Q: One aspartate stands out on the binding site of Nucleolar protein 8: it sits on a strand and offers negative charge on a surface crowded with lysine and arginine. Which changes help a nanobody bind here? Here are the two starting sequences, each numbered straight along its chain rather than by an antibody scheme.
Target, Nucleolar protein 8: MEKKKVSKRLYVGGLGHTVSKAELQERFGKFGRVLDVEIITRKDEQGNPTKTFAYITVSSSESDLRKCISILNKTKWGGRTLQIEFAKESFLHRIKTKK
Starting nanobody: QVQLQESGGGLVQPGGSLRLSCAASGLISRYPFIGWFRQAPGKEREFVAMISWRSGGTDYADSVKGRFTISRDNGKNTVYLQMDSLKPEDTAVYYCAAGRRYDGYLNEASSYDSWGQGTQVTVSS

Backbone model:
Amino acid sequence: MEKKKVSKRLYVGGLGHTVSKAELQERFGKFGRVLDVEIITRKDEQGNPTKTFAYITVSSSESDLRKCISILNKTKWGGRTLQIEFAKESFLHRIKTKK
Amino acid sequence: QVQLQESGGGLVQPGGSLRLSCAASGLISRYPFIGWFRQAPGKEREFVAMISWRSGGTDYADSVKGRFTISRDNGKNTVYLQMDSLKPEDTAVYYCAAGRRYDGYLNEASSYDSWGQGTQVTVSS
């Protein structure tokens, strides 16, 4: 019996600035089909990286998406602590100001 | 801020094929996803397929999986829906839609803020 499938976007914080799309696809792909990965690195006035995060779009069941967050959130990856949640609209405002 | 124009609808026999196009213009970069939805008379608008401009990643409603293929041509800012093995149940007005919401379900119409005018697909003998 198939579970009902949804497509949702996850926010993933706590990433190093050298993180690759392939690494994120491999890790999050265990919980569903990864449809898109958008990696964003904020920089200071001197161009130095200050914060890296990603939005990852996953097609899966609601329960498997919640499991993904439960298993991976607040875990260590590359010496950093992952912060994972369902994405929120606040990111849209920053995209508008960049363009 | 993004304008969408569907084309390619028409009348086709059961088992036939059609290819729909959705031409996008305007601030396309602010809309990472394009979806196709359809609405039959007396029914609610339902999800058909979606694609990401960036990755080409796709998702489909179960009712069309294996028969429909969504694709993109980023050079033409156009998304296509190839519809094969058409059935009378596929008869509907087909809409393309652009979505930029981060907190919604990408397989639901409420996550899409810009819509085309629709193109009629009729499958009958």

A: That aspartate is the target's D36. The starting binder meets it from CDR2, with R54 in a salt bridge to D36 and E38, and S52 and S55 hydrogen-bonding to D36. CDR1 adds F33, and CDR3 runs along the target's strand from K5 to R9. Every verdict on binding below derives from a predicted interface score, and the structures are modelled too; none of it is measured.

Q: Take R54Y/Y102L first, one replacement in CDR2 and one in CDR3. How does this variant fare?

A: It ranks far worse, so the starting design remains the current lead. In the lead, R54 pairs with the target's D36 and E38, while Y102 lies against R9 and Y55 and hydrogen-bonds to E38. The variant has no reliable modelled placement, so its new contacts can't be read. A likely factor is that both replacements give up polar or charged partners for the target's acids, but the two can't be separated.

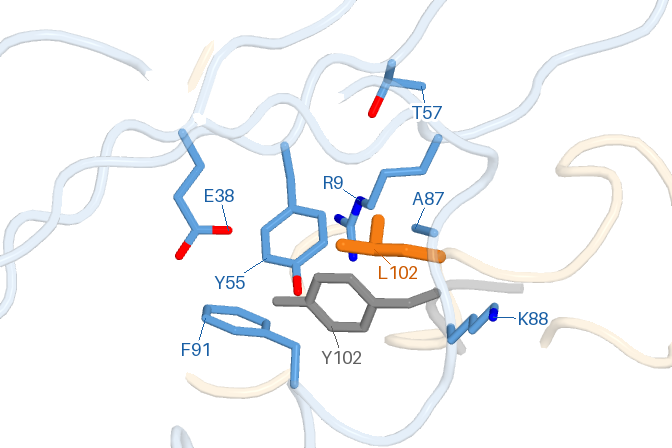
The Y102L replacement laid onto the earlier design's pose, with the old side chain in gray, the new one in orange and target residues including R9, E38 and Y55 in blue. Here and below, any dashes link polar atoms that lie close in one sampled model; the text counts only contacts that most of the models share.

Q: What about P32S/S55Y, in CDR1 and CDR2?

A: Computed binding goes down, and the lead is unchanged. P32 only grazes the target's R9, whereas the S55 side chain hydrogen-bonds to D36 and to the backbone of L35. The model gives no dependable position for S32 or Y55. Losing the small serine's hydrogen bonds may contribute, though nothing here isolates it from P32S.

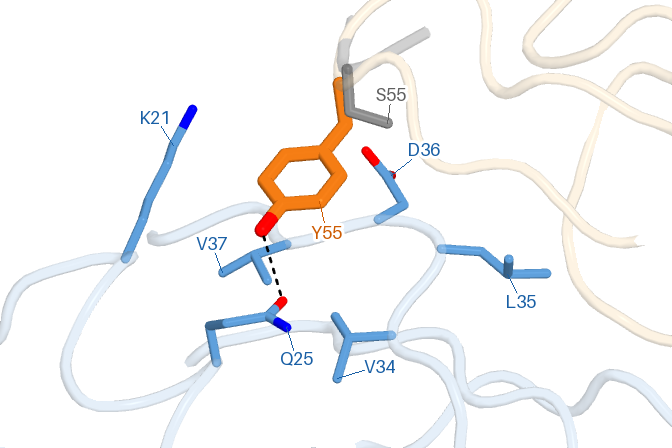
The S55Y replacement near target residues L35, D36 and V37.

Q: Now S55Y again, this time with two CDR3 replacements: S55Y/Y102H/D103E?

A: It is predicted to be tolerated, ranking about level with the lead, which stays in place. Y55 now spreads over the target's K21, V34, L35, D36 and V37 and hydrogen-bonds to Q25. H102 keeps contact with R9 but trades E38 for T57, and E103 moves from K88 and E89 to K8 and R9. The whole pose shifts, and F33 loses R9. The tyrosine's broad surface probably offsets losses elsewhere.

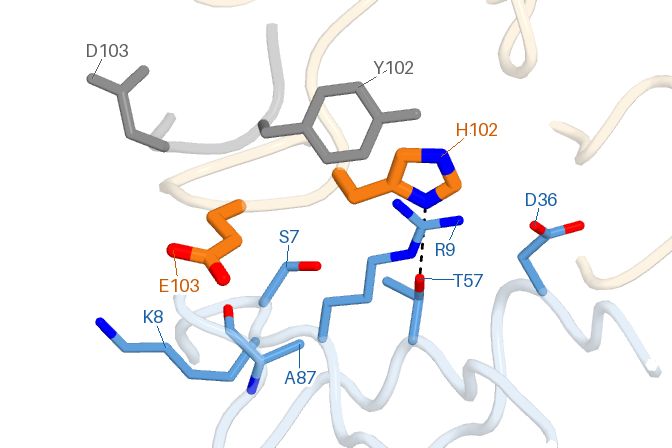
The Y102H and D103E replacements near target residues K8, R9 and T57, with the old binder laid onto the new pose.

Q: R30Y/R54Y puts a tyrosine in CDR1 and another in CDR2. What happens?

A: The variant is predicted to be strongly damaging and isn't adopted. R30 does little in the lead beyond brushing the target's K96, while R54 holds its salt bridge to D36 and E38. No trustworthy pose emerges for either tyrosine. Tyrosine can't replace arginine's positive charge beside two acids, which plausibly matters, but R30Y is not ruled out as a cause.

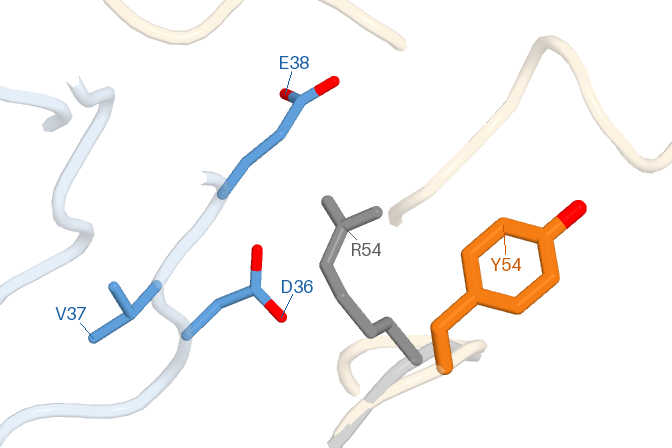
The R54Y replacement laid onto the earlier design's pose, beside target residues D36 and E38.

Q: And D103E/Y105N, both in CDR3?

A: This one ranks better and becomes the current lead. E103 stays against the target's K88 and E89, much as D103 does. The larger change is at 105: tyrosine's contacts with E62 disappear, while N105 still touches V6 and K8 and its side chain hydrogen-bonds to the backbone of S7. A compact polar side chain seems to suit this strand, though the pair is tested together.

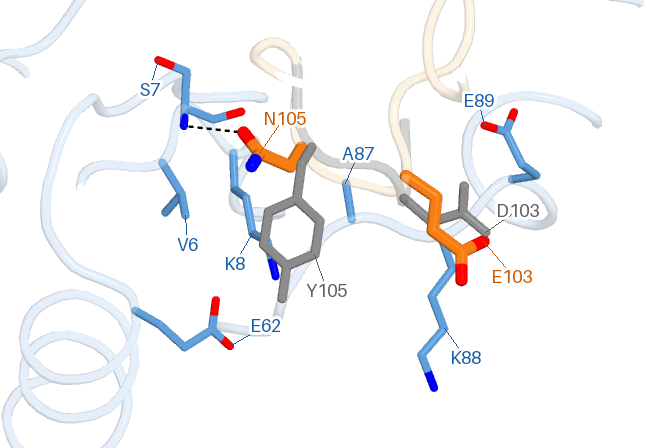
The D103E and Y105N replacements near target residues S7, K8, E62 and K88.

Q: From that lead, how does R54I/T58G/L106D do, with two replacements in CDR2 and one in CDR3?

A: It is predicted to destabilize the complex badly, so the lead holds. Before the change, R54 bridges to the target's D36 and E38, T58 hydrogen-bonds to R33 through its own backbone, and L106 pairs backbone to backbone with S7. Afterwards the prediction offers no firm placement. Isoleucine leaves the two acids without a charged partner, a reasonable suspect among three.

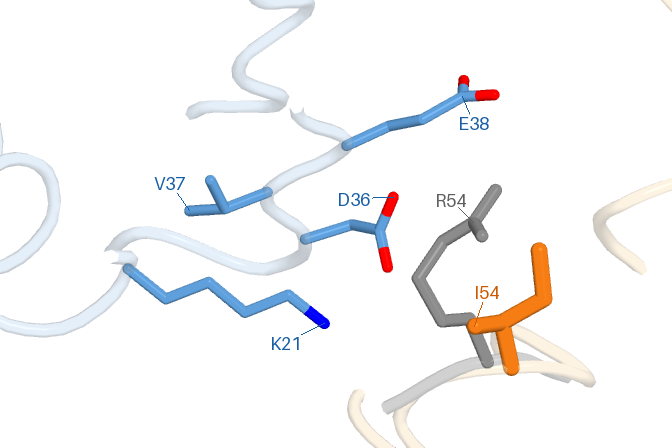
The R54I replacement laid onto the earlier design's pose, near target residues D36 and E38.

Q: Y102G/N107L changes two CDR3 positions. Better or worse?

A: Worse: it is predicted to weaken binding, and the lead is kept. Y102 lies against the target's R9, Y55 and L92, but G102 merely skims R9 and A87. L107 gains contact with K5 and S7, yet gives up N107's side-chain hydrogen bonds to S7 and to the backbone of K5. R101 picks up a salt bridge with E38, which evidently doesn't compensate. The simplest inference is that glycine has no side chain to fill the space tyrosine leaves.

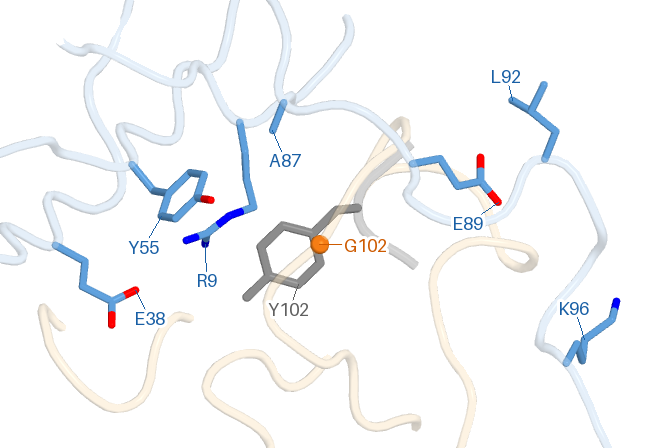
The Y102G replacement near target residues R9, E38, Y55 and L92.

Q: Next is S52A/E103D/N105Y. It removes a hydroxyl in CDR2 and puts the starting residues back at 103 and 105. How does it rank?

A: Far worse than the current lead, which stays. A52 still touches the target's D36 but loses the hydrogen bond. Y105 regains E62 and drops the bond to S7's backbone. Further off, F33 and R54 lose contacts with D36, and M50 leaves L35. Restoring the bulky tyrosine fits the view that a smaller polar residue is preferred at 105, but S52A clouds the comparison.

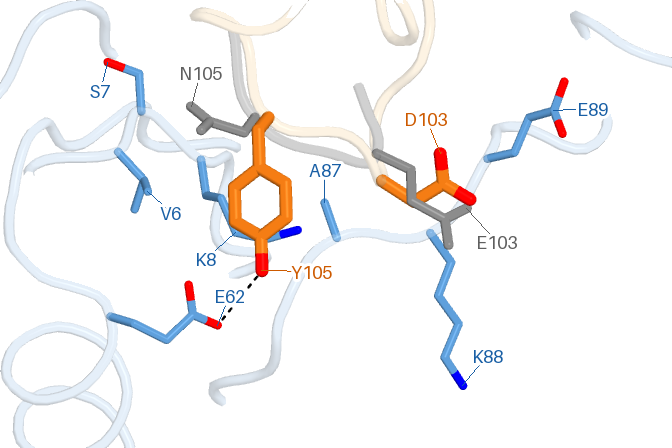
The E103D and N105Y replacements near target residues S7, K8, E62 and K88.

Q: S52A returns in S52A/S55Y/Y102H. What does this combination do?

A: Computed binding goes up, and this is the new lead. A52 keeps its contact with the target's D36 without the hydrogen bond. Y55 reaches across K21, V34, L35, D36 and V37 and bonds to Q25. H102 still rests on R9 and Y55, but no longer reaches E38 or L92. R54 also loses its salt bridge to D36. The gain probably owes something to the tyrosine's large aromatic face, although S55Y hasn't helped in every combination.

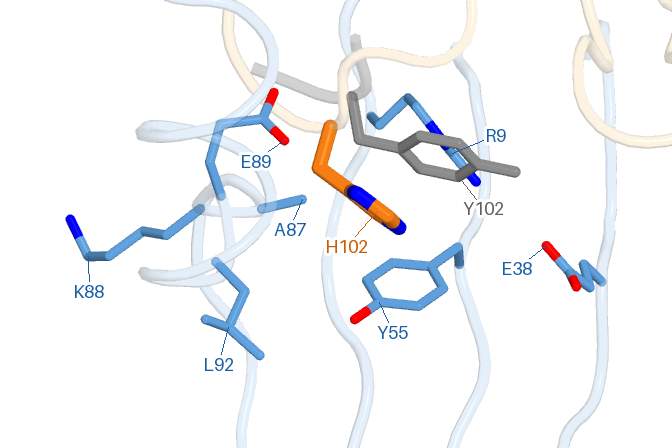
The Y102H replacement near target residues R9, E38, Y55 and E89.

Q: Does M50L/D59H/N105Q, spanning CDR2 and CDR3, suit that lead?

A: No, it ranks far worse and is dropped. D59 forms salt bridges with the target's K5 and R33 and hydrogen bonds with S7 and S59; H59 does no more than graze R33 and L35. L50 has only a slight hold on L35, and Q105 swaps S7's backbone for K5's. Losing a negative charge between two basic residues is the most straightforward explanation, but the other two replacements may share the blame.

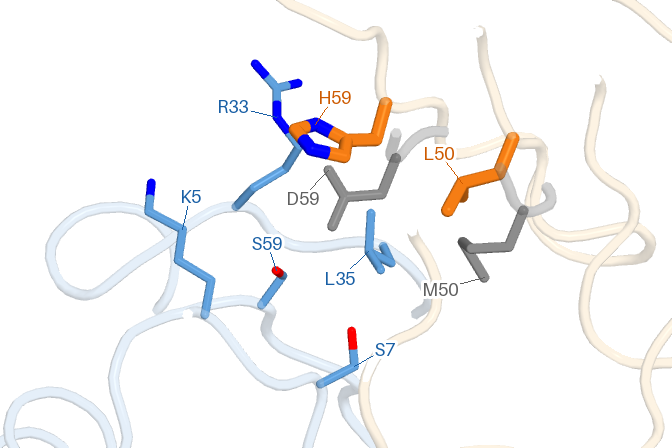
The M50L and D59H replacements near target residues K5, R33, L35 and S59.

Q: What of T58L/N107G/D113L, one replacement in CDR2 and two in CDR3?

A: It is predicted to be severely damaging, and the lead remains. L58 keeps the backbone hydrogen bond to the target's R33, and position 113 has no lasting contact before or after. N107, however, bonds through its side chain to S7 and to the backbone of K5, and G107 makes neither bond. H102 also lets go of E89. Glycine's missing side chain may explain part of the drop, but the contacts don't clearly account for its size.

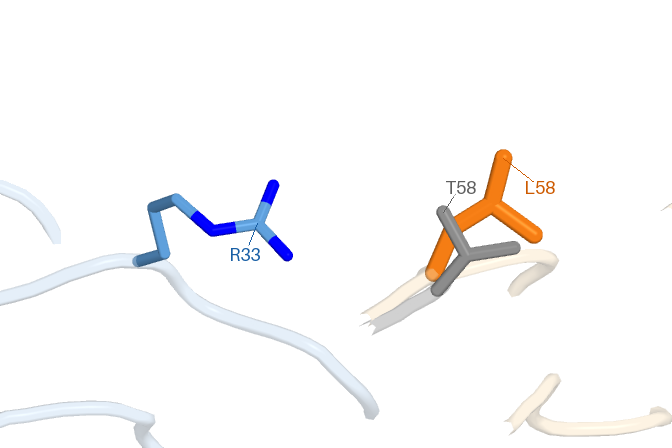
The T58L replacement near target residue R33.

Q: P32S comes back with a CDR3 partner in P32S/G99N. What is the prediction?

A: The variant is predicted to be advantageous and takes over as the current lead. S32 makes only faint contact with the target's R9, D36 and E38, while N99 adds a hydrogen bond to R9 where glycine has no steady contact. F33 shifts from R9 to L35, and D59 loses S7. The new polar side chain beside R9 is the likelier source of the gain, but P32S isn't tested separately.

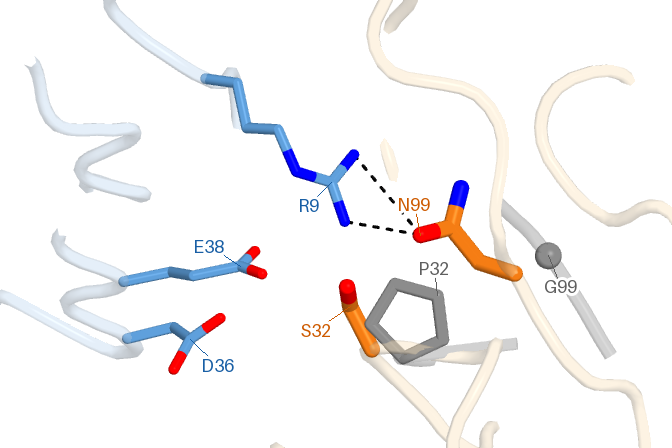
The P32S and G99N replacements near target residues R9, D36 and E38.

Q: Could a charge at 99 do more? How does N99E/N105S rank?

A: It ranks worse, leaving the lead as it is. E99 does form a salt bridge with the target's R9, and S105 keeps the hydrogen bond to S7's backbone while touching V6 and K8. R101 even gains E38 and Y55. Against that, H102 no longer rests on R9 or Y55. The contacts don't settle the matter; the new charge pair simply may not repay what H102 loses.

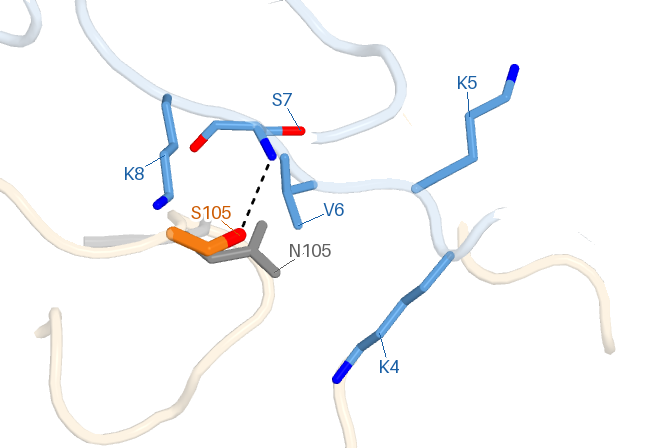
The N105S replacement near target residues V6, S7 and K8.

Q: F33N/N105L/L106N swaps polar and greasy residues across CDR1 and CDR3. What follows?

A: A far worse ranking, so the lead is retained. F33 covers the target's L35, D36 and T57, N105 bonds to S7's backbone, and L106 pairs with S7 through its backbone. The model places none of the replacements with confidence. Asparagine is a poor match for phenylalanine's aromatic bulk over L35, which may contribute, but three changes are entangled.

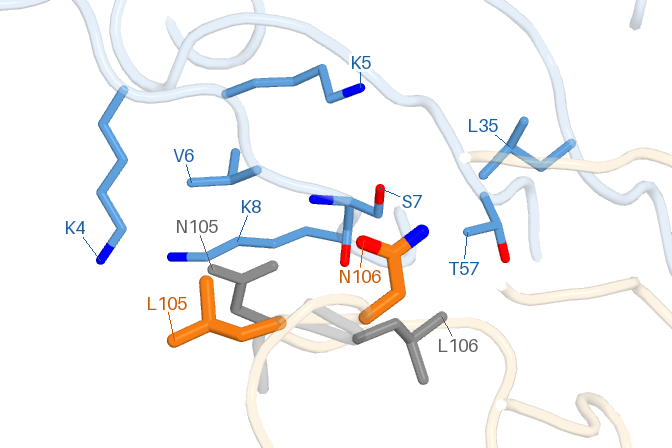
The N105L and L106N replacements laid onto the earlier design's pose, near target residues V6, S7 and L35.

Q: And two large aromatics, D59F/L106W, in CDR2 and CDR3?

A: They are predicted to destabilize the complex heavily, and nothing is carried forward. D59 holds salt bridges to the target's K5 and R33; phenylalanine has no charge to keep them. L106 sits where the backbones of binder and target pair at S7, and tryptophan is much bulkier. No reliable pose shows how either settles. The lost charge is a sound suspect, not a proven one.

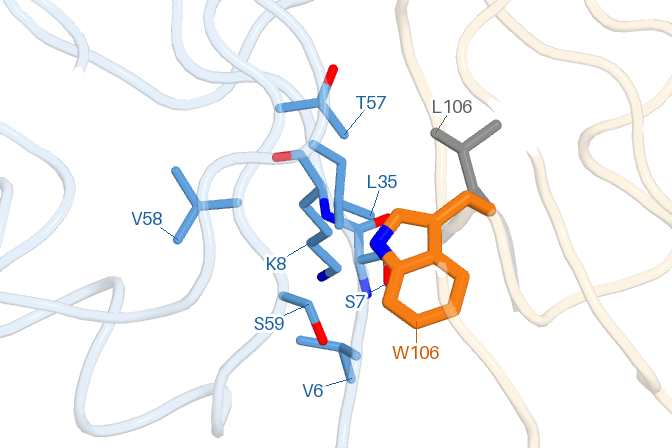
The L106W replacement laid onto the earlier design's pose, near target residues S7, L35 and T57.

Q: N107D/E108D keeps acidic character at the end of CDR3. Is that enough?

A: It isn't: computed binding falls sharply, and the lead stands. N107 bonds to the target's S7 and to K5's backbone, and E108 forms a salt bridge with K4. Neither aspartate gets a dependable position. Negative charge near lysines sounds favorable, so charge alone doesn't explain the drop; aspartate's shorter reach at 108 is one possibility.

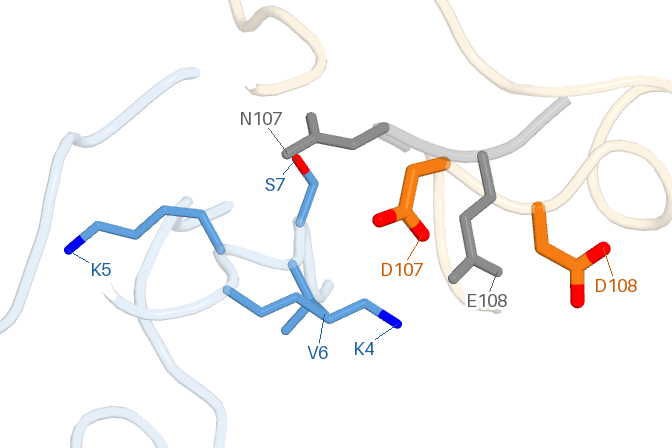
The N107D and E108D replacements near target residues K4, K5 and S7.

Q: Which design ranks best overall, then?

A: The P32S/G99N variant, which also carries S52A, S55Y, Y102H, D103E and Y105N. It is predicted to bind far better than the starting nanobody.
Best design: QVQLQESGGGLVQPGGSLRLSCAASGLISRYSFIGWFRQAPGKEREFVAMIAWRYGGTDYADSVKGRFTISRDNGKNTVYLQMDSLKPEDTAVYYCAANRRHEGNLNEASSYDSWGQGTQVTVSS

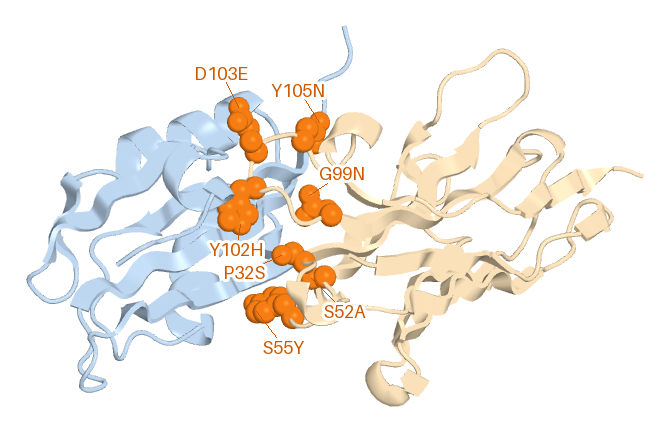
The whole final complex, with the target in pale blue, the binder in pale orange and the side chains that differ from the start as orange spheres.

Q: What does this target want from a binder?

A: The predictions favor three zones. Around the target's L35 and D36, they favor aromatic cover: F33 from CDR1 and Y55 from CDR2, the latter only with suitable partners. Beside K5 and R33 they favor an acid, D59; both histidine and phenylalanine there belong to far worse variants. Along the strand from K5 to R9, they favor compact polar side chains, N105 and N107, with L106 holding the backbone pairing to S7, E108 facing K4 and N99 bonding to R9. At 102, a ring that rests on R9 and Y55 looks useful, and histidine serves in the best design.

Avoid stripping 102 or 107 to glycine, putting bulk at 105, or assuming an extra salt bridge must help, as N99E warns. R54 deserves caution: every uncharged replacement there sits in a far worse variant, yet the best design shows no steady R54 contact. Most of these replacements come in groups, so these are leanings to test one at a time, not settled rules.